A nanobody against Clostridium MinC

The site on MinC, a septum formation inhibitor from Clostridium, poses a problem of mixed chemistry. Its strands display greasy side chains beside acidic and basic ones, while its loops offer small residues with little to grip. A binder has to cover the nonpolar patches without leaving charges or backbone groups buried and unpaired.

The target sequence is: MRRTVRSGQIINYPGNIVIIGDVNAGSEIYADGNIIVLGALKGYAHAGFGGNSKAIVAAFYLQPEILQIANVMTRSPEGSDKPQYPEVARVKGGTIIVEPYLPNKFI

The starting binder is a 123-residue nanobody: QVQLQESGGGLVQAGSSLRLACAATGSFSSIYRMGWYRQAPGKQRGMVAIIRDDGSTDYADSVKGRFTISRDNAKNTVYLQMNSLKPEDTATYYCHAIVPLPGGPPNDLDQYWGQGTQVTVSS

Numbering runs sequentially along each chain, without an antibody scheme. Every structure and outcome here is a model's prediction, not a laboratory measurement. Each variant is built on the current lead, the best design so far, and compared with it.

The first variant is D108Q/D110T, in the binder's CDR3. D108 hydrogen bonds to target T74, and D110 has no steady partner. From what the model says, the pair likely enhances binding, and it becomes the current lead. Q108 grazes target V72, M73, T74, G94 and T95, and T110 brushes M73. Such light contacts explain little, though shedding two negative charges may make the loop cheaper to bury.

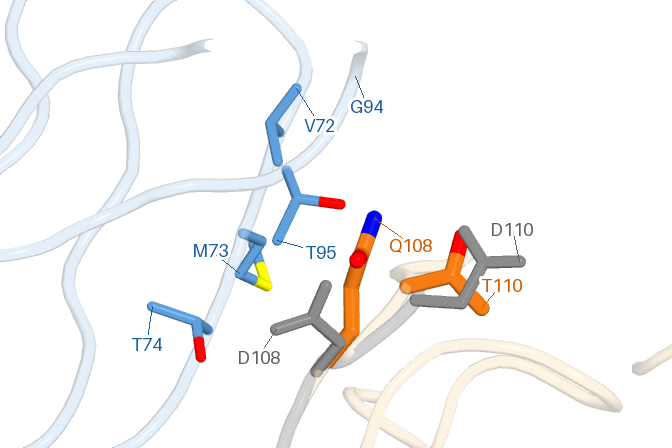
D108Q/D110T near target V72, M73, T74, G94 and T95, with old side chains gray, new ones orange and target residues blue. These views use one predicted model apiece and draw its polar contacts as dashes; the text follows the consensus of the predictions, so the two can differ.

Next is Q111T, at a CDR3 glutamine that rests against target M73. The variant shows reduced predicted binding and is set aside. T111 still touches M73, so the contacts do not explain the loss.

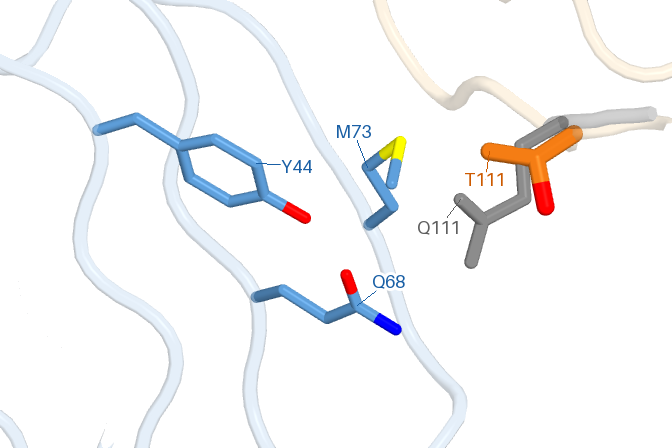
Q111T with target Y44, Q68 and M73.

Y32D/N107I changes two loops. In CDR1, Y32 lies against target I66 and R75 and hydrogen bonds to the backbone of E65. In CDR3, N107 makes backbone hydrogen bonds with target T74 and R75 and contacts R75 and P77. With both replacements, modelled binding comes out weaker than for the current lead. D32 forms a salt bridge with R75 but gives up the ring's contacts, while I107 loses the backbone pairing with R75 and the touch on P77. The new charge pair apparently cannot repay these losses.

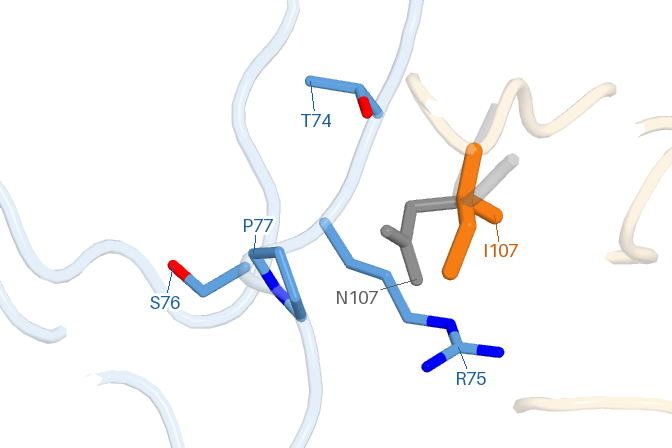
N107I beside target T74, R75, S76 and P77.

R52Y/Y59F falls in CDR2, where R52 forms a salt bridge with target E65 and Y59 skims target G8. All told, the variant is predicted to bind more weakly. Y52 hydrogen bonds to E65 and lies against it, and F59 still skims G8. However, binder R33 loses its own bridge to E65, and binder D58 now sits close to that glutamate. Removing the arginine may leave two acids repelling each other.

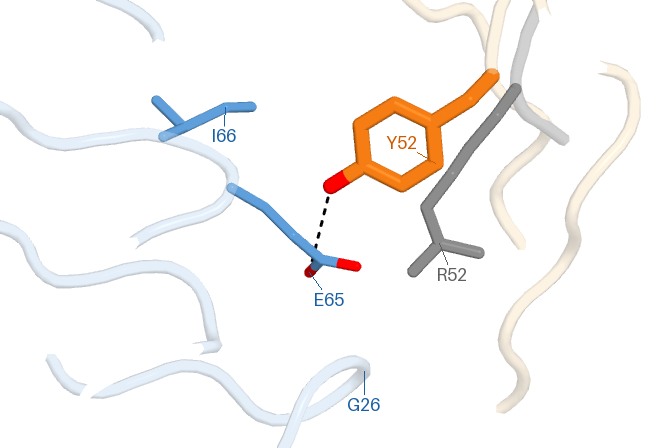
R52Y with target G26, E65 and I66.

D58Y replaces that CDR2 aspartate, which hydrogen bonds to target S7 and touches G26. After this replacement, the binder is expected to gain affinity, and the variant becomes the current lead. Y58 spreads over target S7, A25 and G26. Binder Y32, Y37 and M47 gain contact with target E65, I10 and G8 respectively, while Q44 and I98 ease away from target N12 and M73. A flat ring probably suits these small loop residues better than a carboxylate, and it removes an acid from the vicinity of E65.

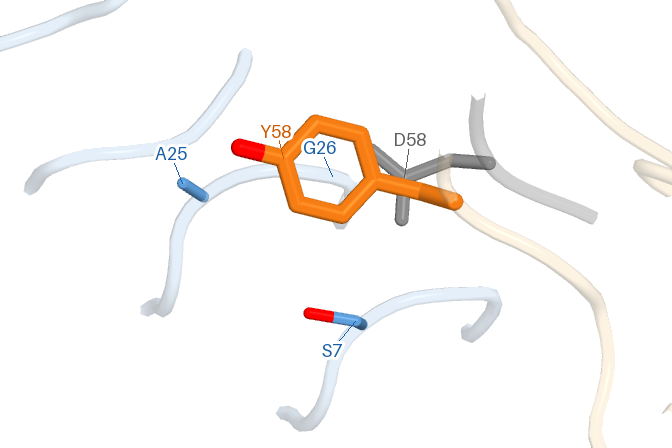
D58Y beside target S7, A25 and G26.

D53N/Y59R stays in CDR2. D53 forms a salt bridge with target R75, and Y59 lightly touches target S7 and G8. Engineered into the current lead, the pair loosens predicted binding. N53 has no steady partner, and R59 only brushes G8. The contacts just gained by binder Y32, Y37 and M47 disappear, though Q44, D61 and I98 pick up others. The missing bridge is a plausible cause, but the replacements are not tested separately.

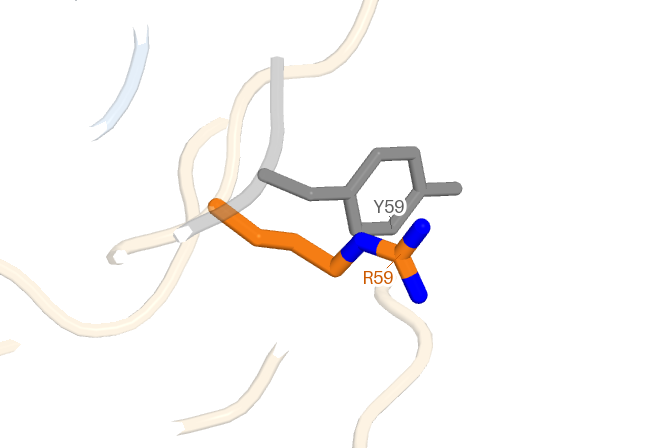
Y59R, with no target residue close enough to be drawn.

Q111D returns to the binder glutamine resting on target M73. From what the model says, it likely has little effect on binding, so the lead keeps Q111. D111 maintains the M73 contact. Glutamine is evidently not essential here, although the contacts do not show why aspartate fares better than threonine.

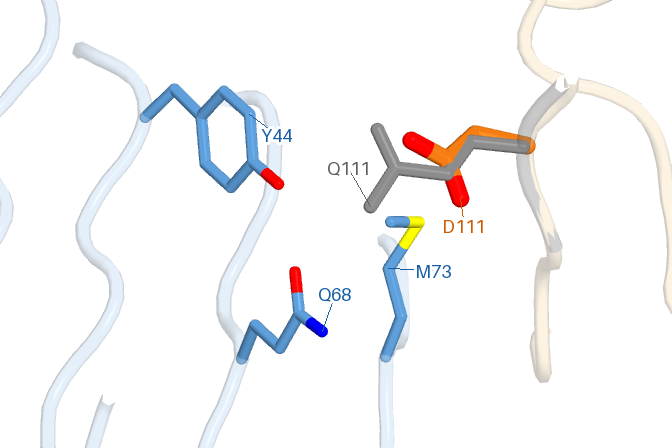
Q111D with target Y44, Q68 and M73.

In R33F/N107S, the CDR1 arginine being replaced bridges target E28 and E65 and leans on I66, while N107 holds the backbone near target T74 and R75. The variant shows sharply reduced predicted binding. The model cannot place it reliably, so there are no new contacts to read. Phenylalanine cannot pair with either glutamate, which is a likely cost, but serine may contribute too.

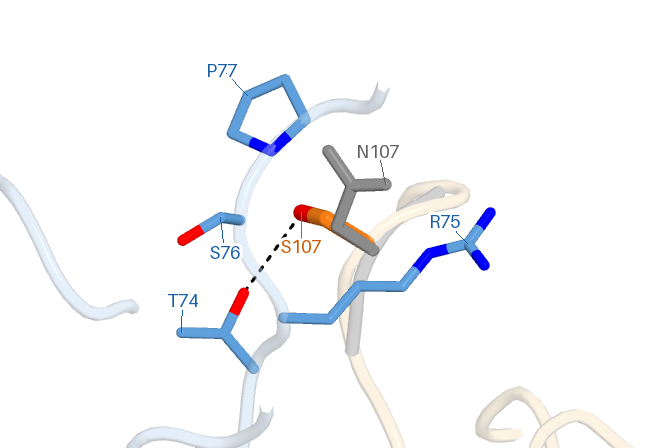
N107S with target T74, R75, S76 and P77.

I98H/N107D pairs another replacement of N107, the partner of target T74 and R75, with one at CDR3 residue I98, which grazes target I66 and M73. Computed binding comes out far weaker than for the current lead. Yet H98 sits more closely against I66 and M73, and D107 keeps the backbone bonds while adding a salt bridge to R75 and contact with P77. Elsewhere, binder Y37 and M47 lose touch with target I10 and G8. The contacts hardly explain so large a drop, though burying a polar histidine against greasy residues could be costly.

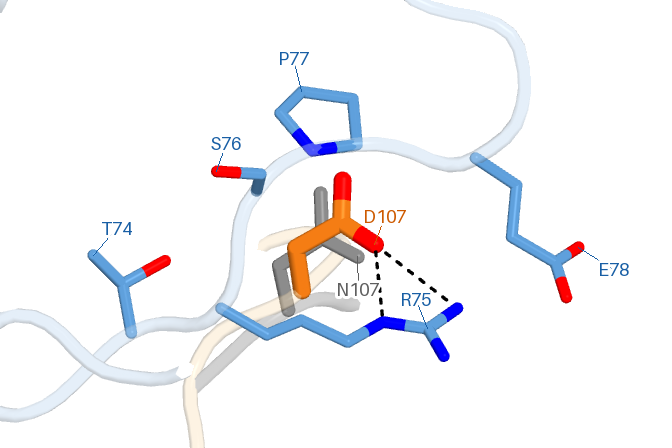
N107D beside target T74, R75, S76, P77 and E78.

Y58G/I98R replaces the binder ring covering target S7, A25 and G26, along with the isoleucine near target I66 and M73. All told, the variant is predicted to bind much more weakly, and no trustworthy arrangement emerges. Glycine leaves no side chain to cover the loops, and arginine brings charge toward a nonpolar patch. Either could be responsible.

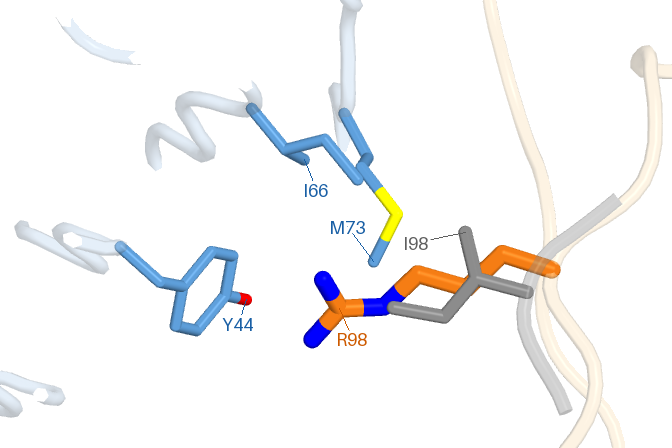
I98R with target Y44, I66 and M73.

R52Y/Y59G again replaces the binder arginine bridging target E65 and the tyrosine skimming target S7 and G8. After these replacements, the binder is expected to gain affinity, and this becomes the current lead. Y52 hydrogen bonds to E65 and rests against it, G59 stays lightly in touch with S7 and G8, and binder I50 now reaches target G26. Binder R33 again loses its E65 bridge, and Y32 its close fit against E65. Unlike in R52Y/Y59F, position 58 now holds tyrosine, so there is no aspartate there to repel E65. That may explain the reversal, although glycine could also help the loop settle.

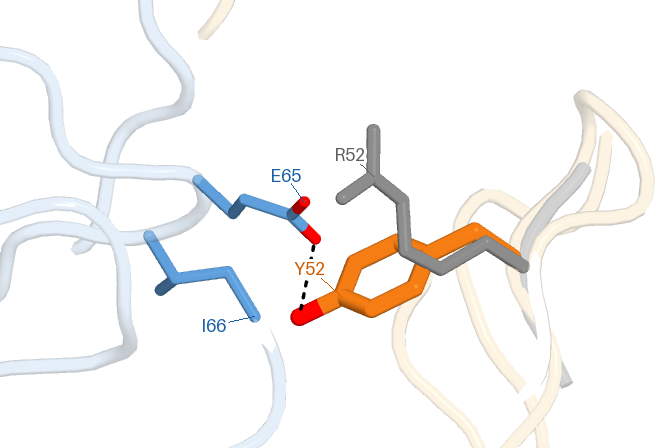
R52Y with target E65 and I66.

N107E/T110F alters the binder asparagine bonded to target T74 and R75 and the threonine brushing target M73. Introduced into the current lead, it loosens modelled binding. E107 keeps the T74 bond and touches R75 and P77 but loses the backbone pairing with R75, and F110 finds no steady partner. Binder I98 moves closer to target I66 and M73, while the Y37–I10, I50–G26 and D53–R75 contacts between binder and target lapse. A shifted CDR3 may be unsettling the wider interface.

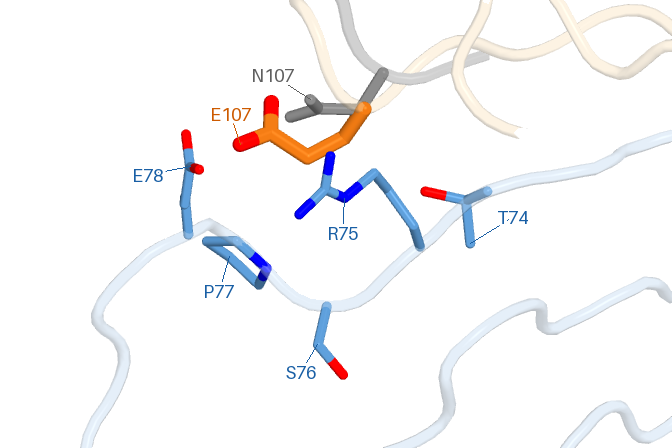
N107E beside target T74, R75, S76, P77 and E78.

Next comes Q108M/L109A. Binder Q108 only grazes the target around T74 and T95, whereas L109 nestles against I66, M73, T74 and R75 and pairs its backbone with that of M73. From what the model says, the pair likely diminishes binding greatly, and the docking is too uncertain to interpret. Alanine would leave much of the leucine's space empty, though the methionine's role is unresolved.

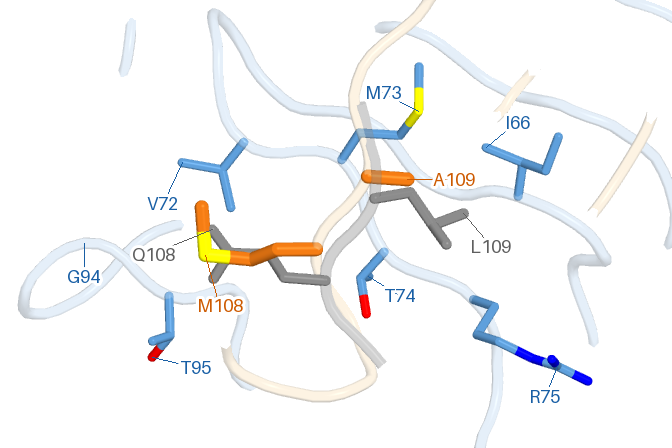
Q108M/L109A laid onto the earlier design's pose, with target I66, V72, M73, T74, R75, G94 and T95.

Y52S/L109Y shrinks the binder's hydrogen-bond partner for target E65 and enlarges the leucine between target I66 and M73. The variant shows greatly reduced predicted binding, with no dependable placement. Serine may fall short of E65, and tyrosine may crowd the leucine's site.

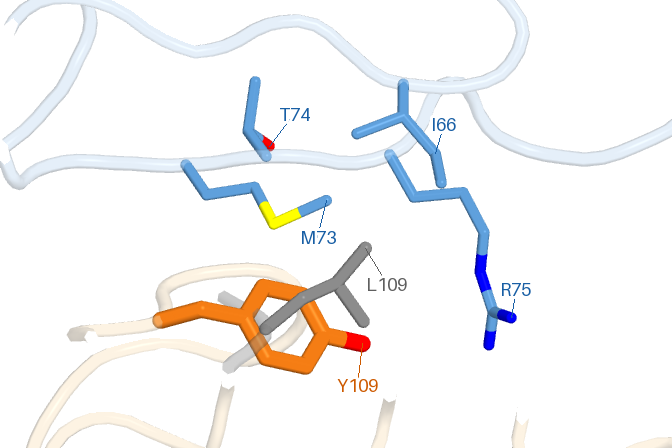
L109Y with target I66, M73, T74 and R75.

R33W changes only the CDR1 arginine, which now bridges target E28 and leans on I66. With it, computed binding comes out far weaker than for the current lead. W33 lies against target Y44 and I66, and binder I98 gains contact with M73, but the salt bridge is gone and binder I50 and Y58 lose target G26 and S7 respectively. Together with the earlier phenylalanine variant, this suggests that aromatic bulk cannot substitute for a positive charge facing E28.

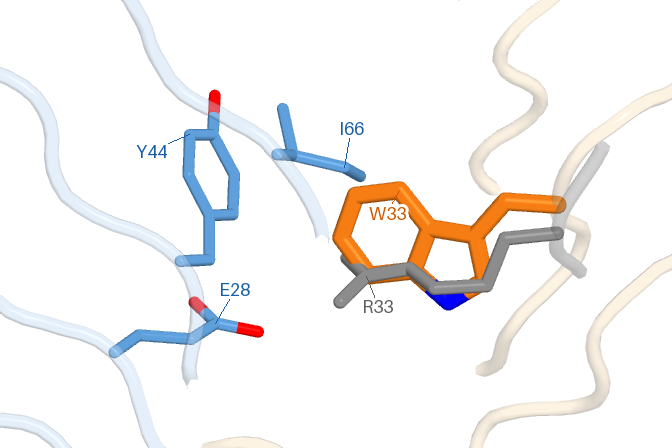
R33W with target E28, Y44 and I66.

L109F/T110I replaces the binder leucine set against target I66, M73, T74 and R75, and the threonine that brushes M73. All told, the variant is predicted to bind far more weakly, and the model settles on no reliable complex. Both new side chains are hydrophobic, so greasiness alone seems insufficient. A rigid ring may fit poorly where leucine sits.

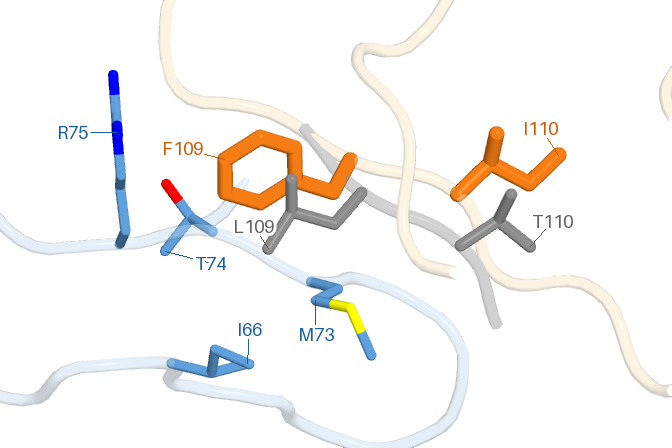
L109F/T110I with target I66, M73, T74 and R75.

I50G/L109F combines the same replacement of that leucine with one at CDR2 residue I50, which touches target G26. After these replacements, the binder is expected to lose much of its affinity, and its position is again uncertain. Glycine could open a gap over G26. Still, every variant replacing L109 fares far worse, which points to the leucine even though it is never changed alone.

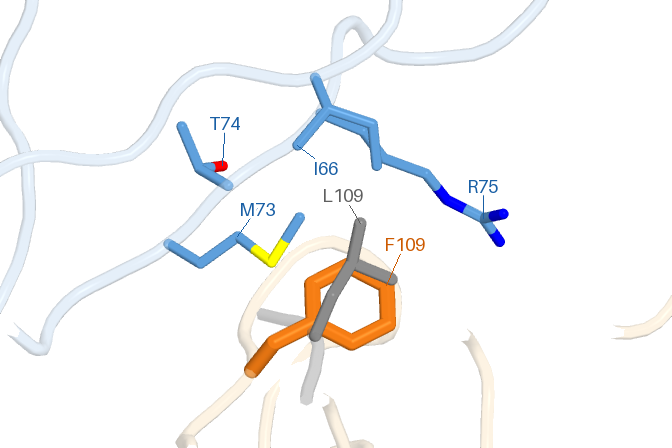
L109F with target I66, M73, T74 and R75.

The best design overall carries R52Y/D58Y/Y59G/D108Q/D110T. Its predicted binding is far better than that of the start, and its interface is modelled with confidence.

The final sequence is: QVQLQESGGGLVQAGSSLRLACAATGSFSSIYRMGWYRQAPGKQRGMVAIIYDDGSTYGADSVKGRFTISRDNAKNTVYLQMNSLKPEDTATYYCHAIVPLPGGPPNQLTQYWGQGTQVTVSS

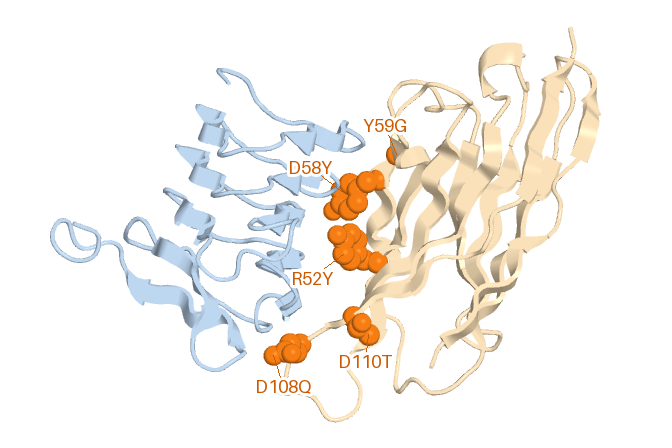
The whole final complex, with the target pale blue, the binder pale orange and side chains that differ from the start as orange spheres.

For this target, the predictions favor a positive charge at binder position 33 facing target E28, and a leucine at 109 against target I66 and M73, with backbone bonds from L109 and N107 along the M73–R75 strand. They favor an aromatic ring at 58 over the small residues S7, A25 and G26. Tyrosine at 52 suits target E65 when accompanied by Y58 and G59, and neutral polar residues are preferred to the aspartate pair at 108 and 110. The best design also keeps Y32 against target I66 and R75, D53 paired with R75, and framework Y37 and M47 over I10 and E28.

The predictions argue against aromatics at 33, an uncompensated acid near target E65, and threonine at 111. Less directly, since these changes come in pairs, they argue against resizing L109, replacing N107, or putting polar or charged groups at 98. An added salt bridge is not enough to earn a better prediction, especially when existing packing is lost along the way.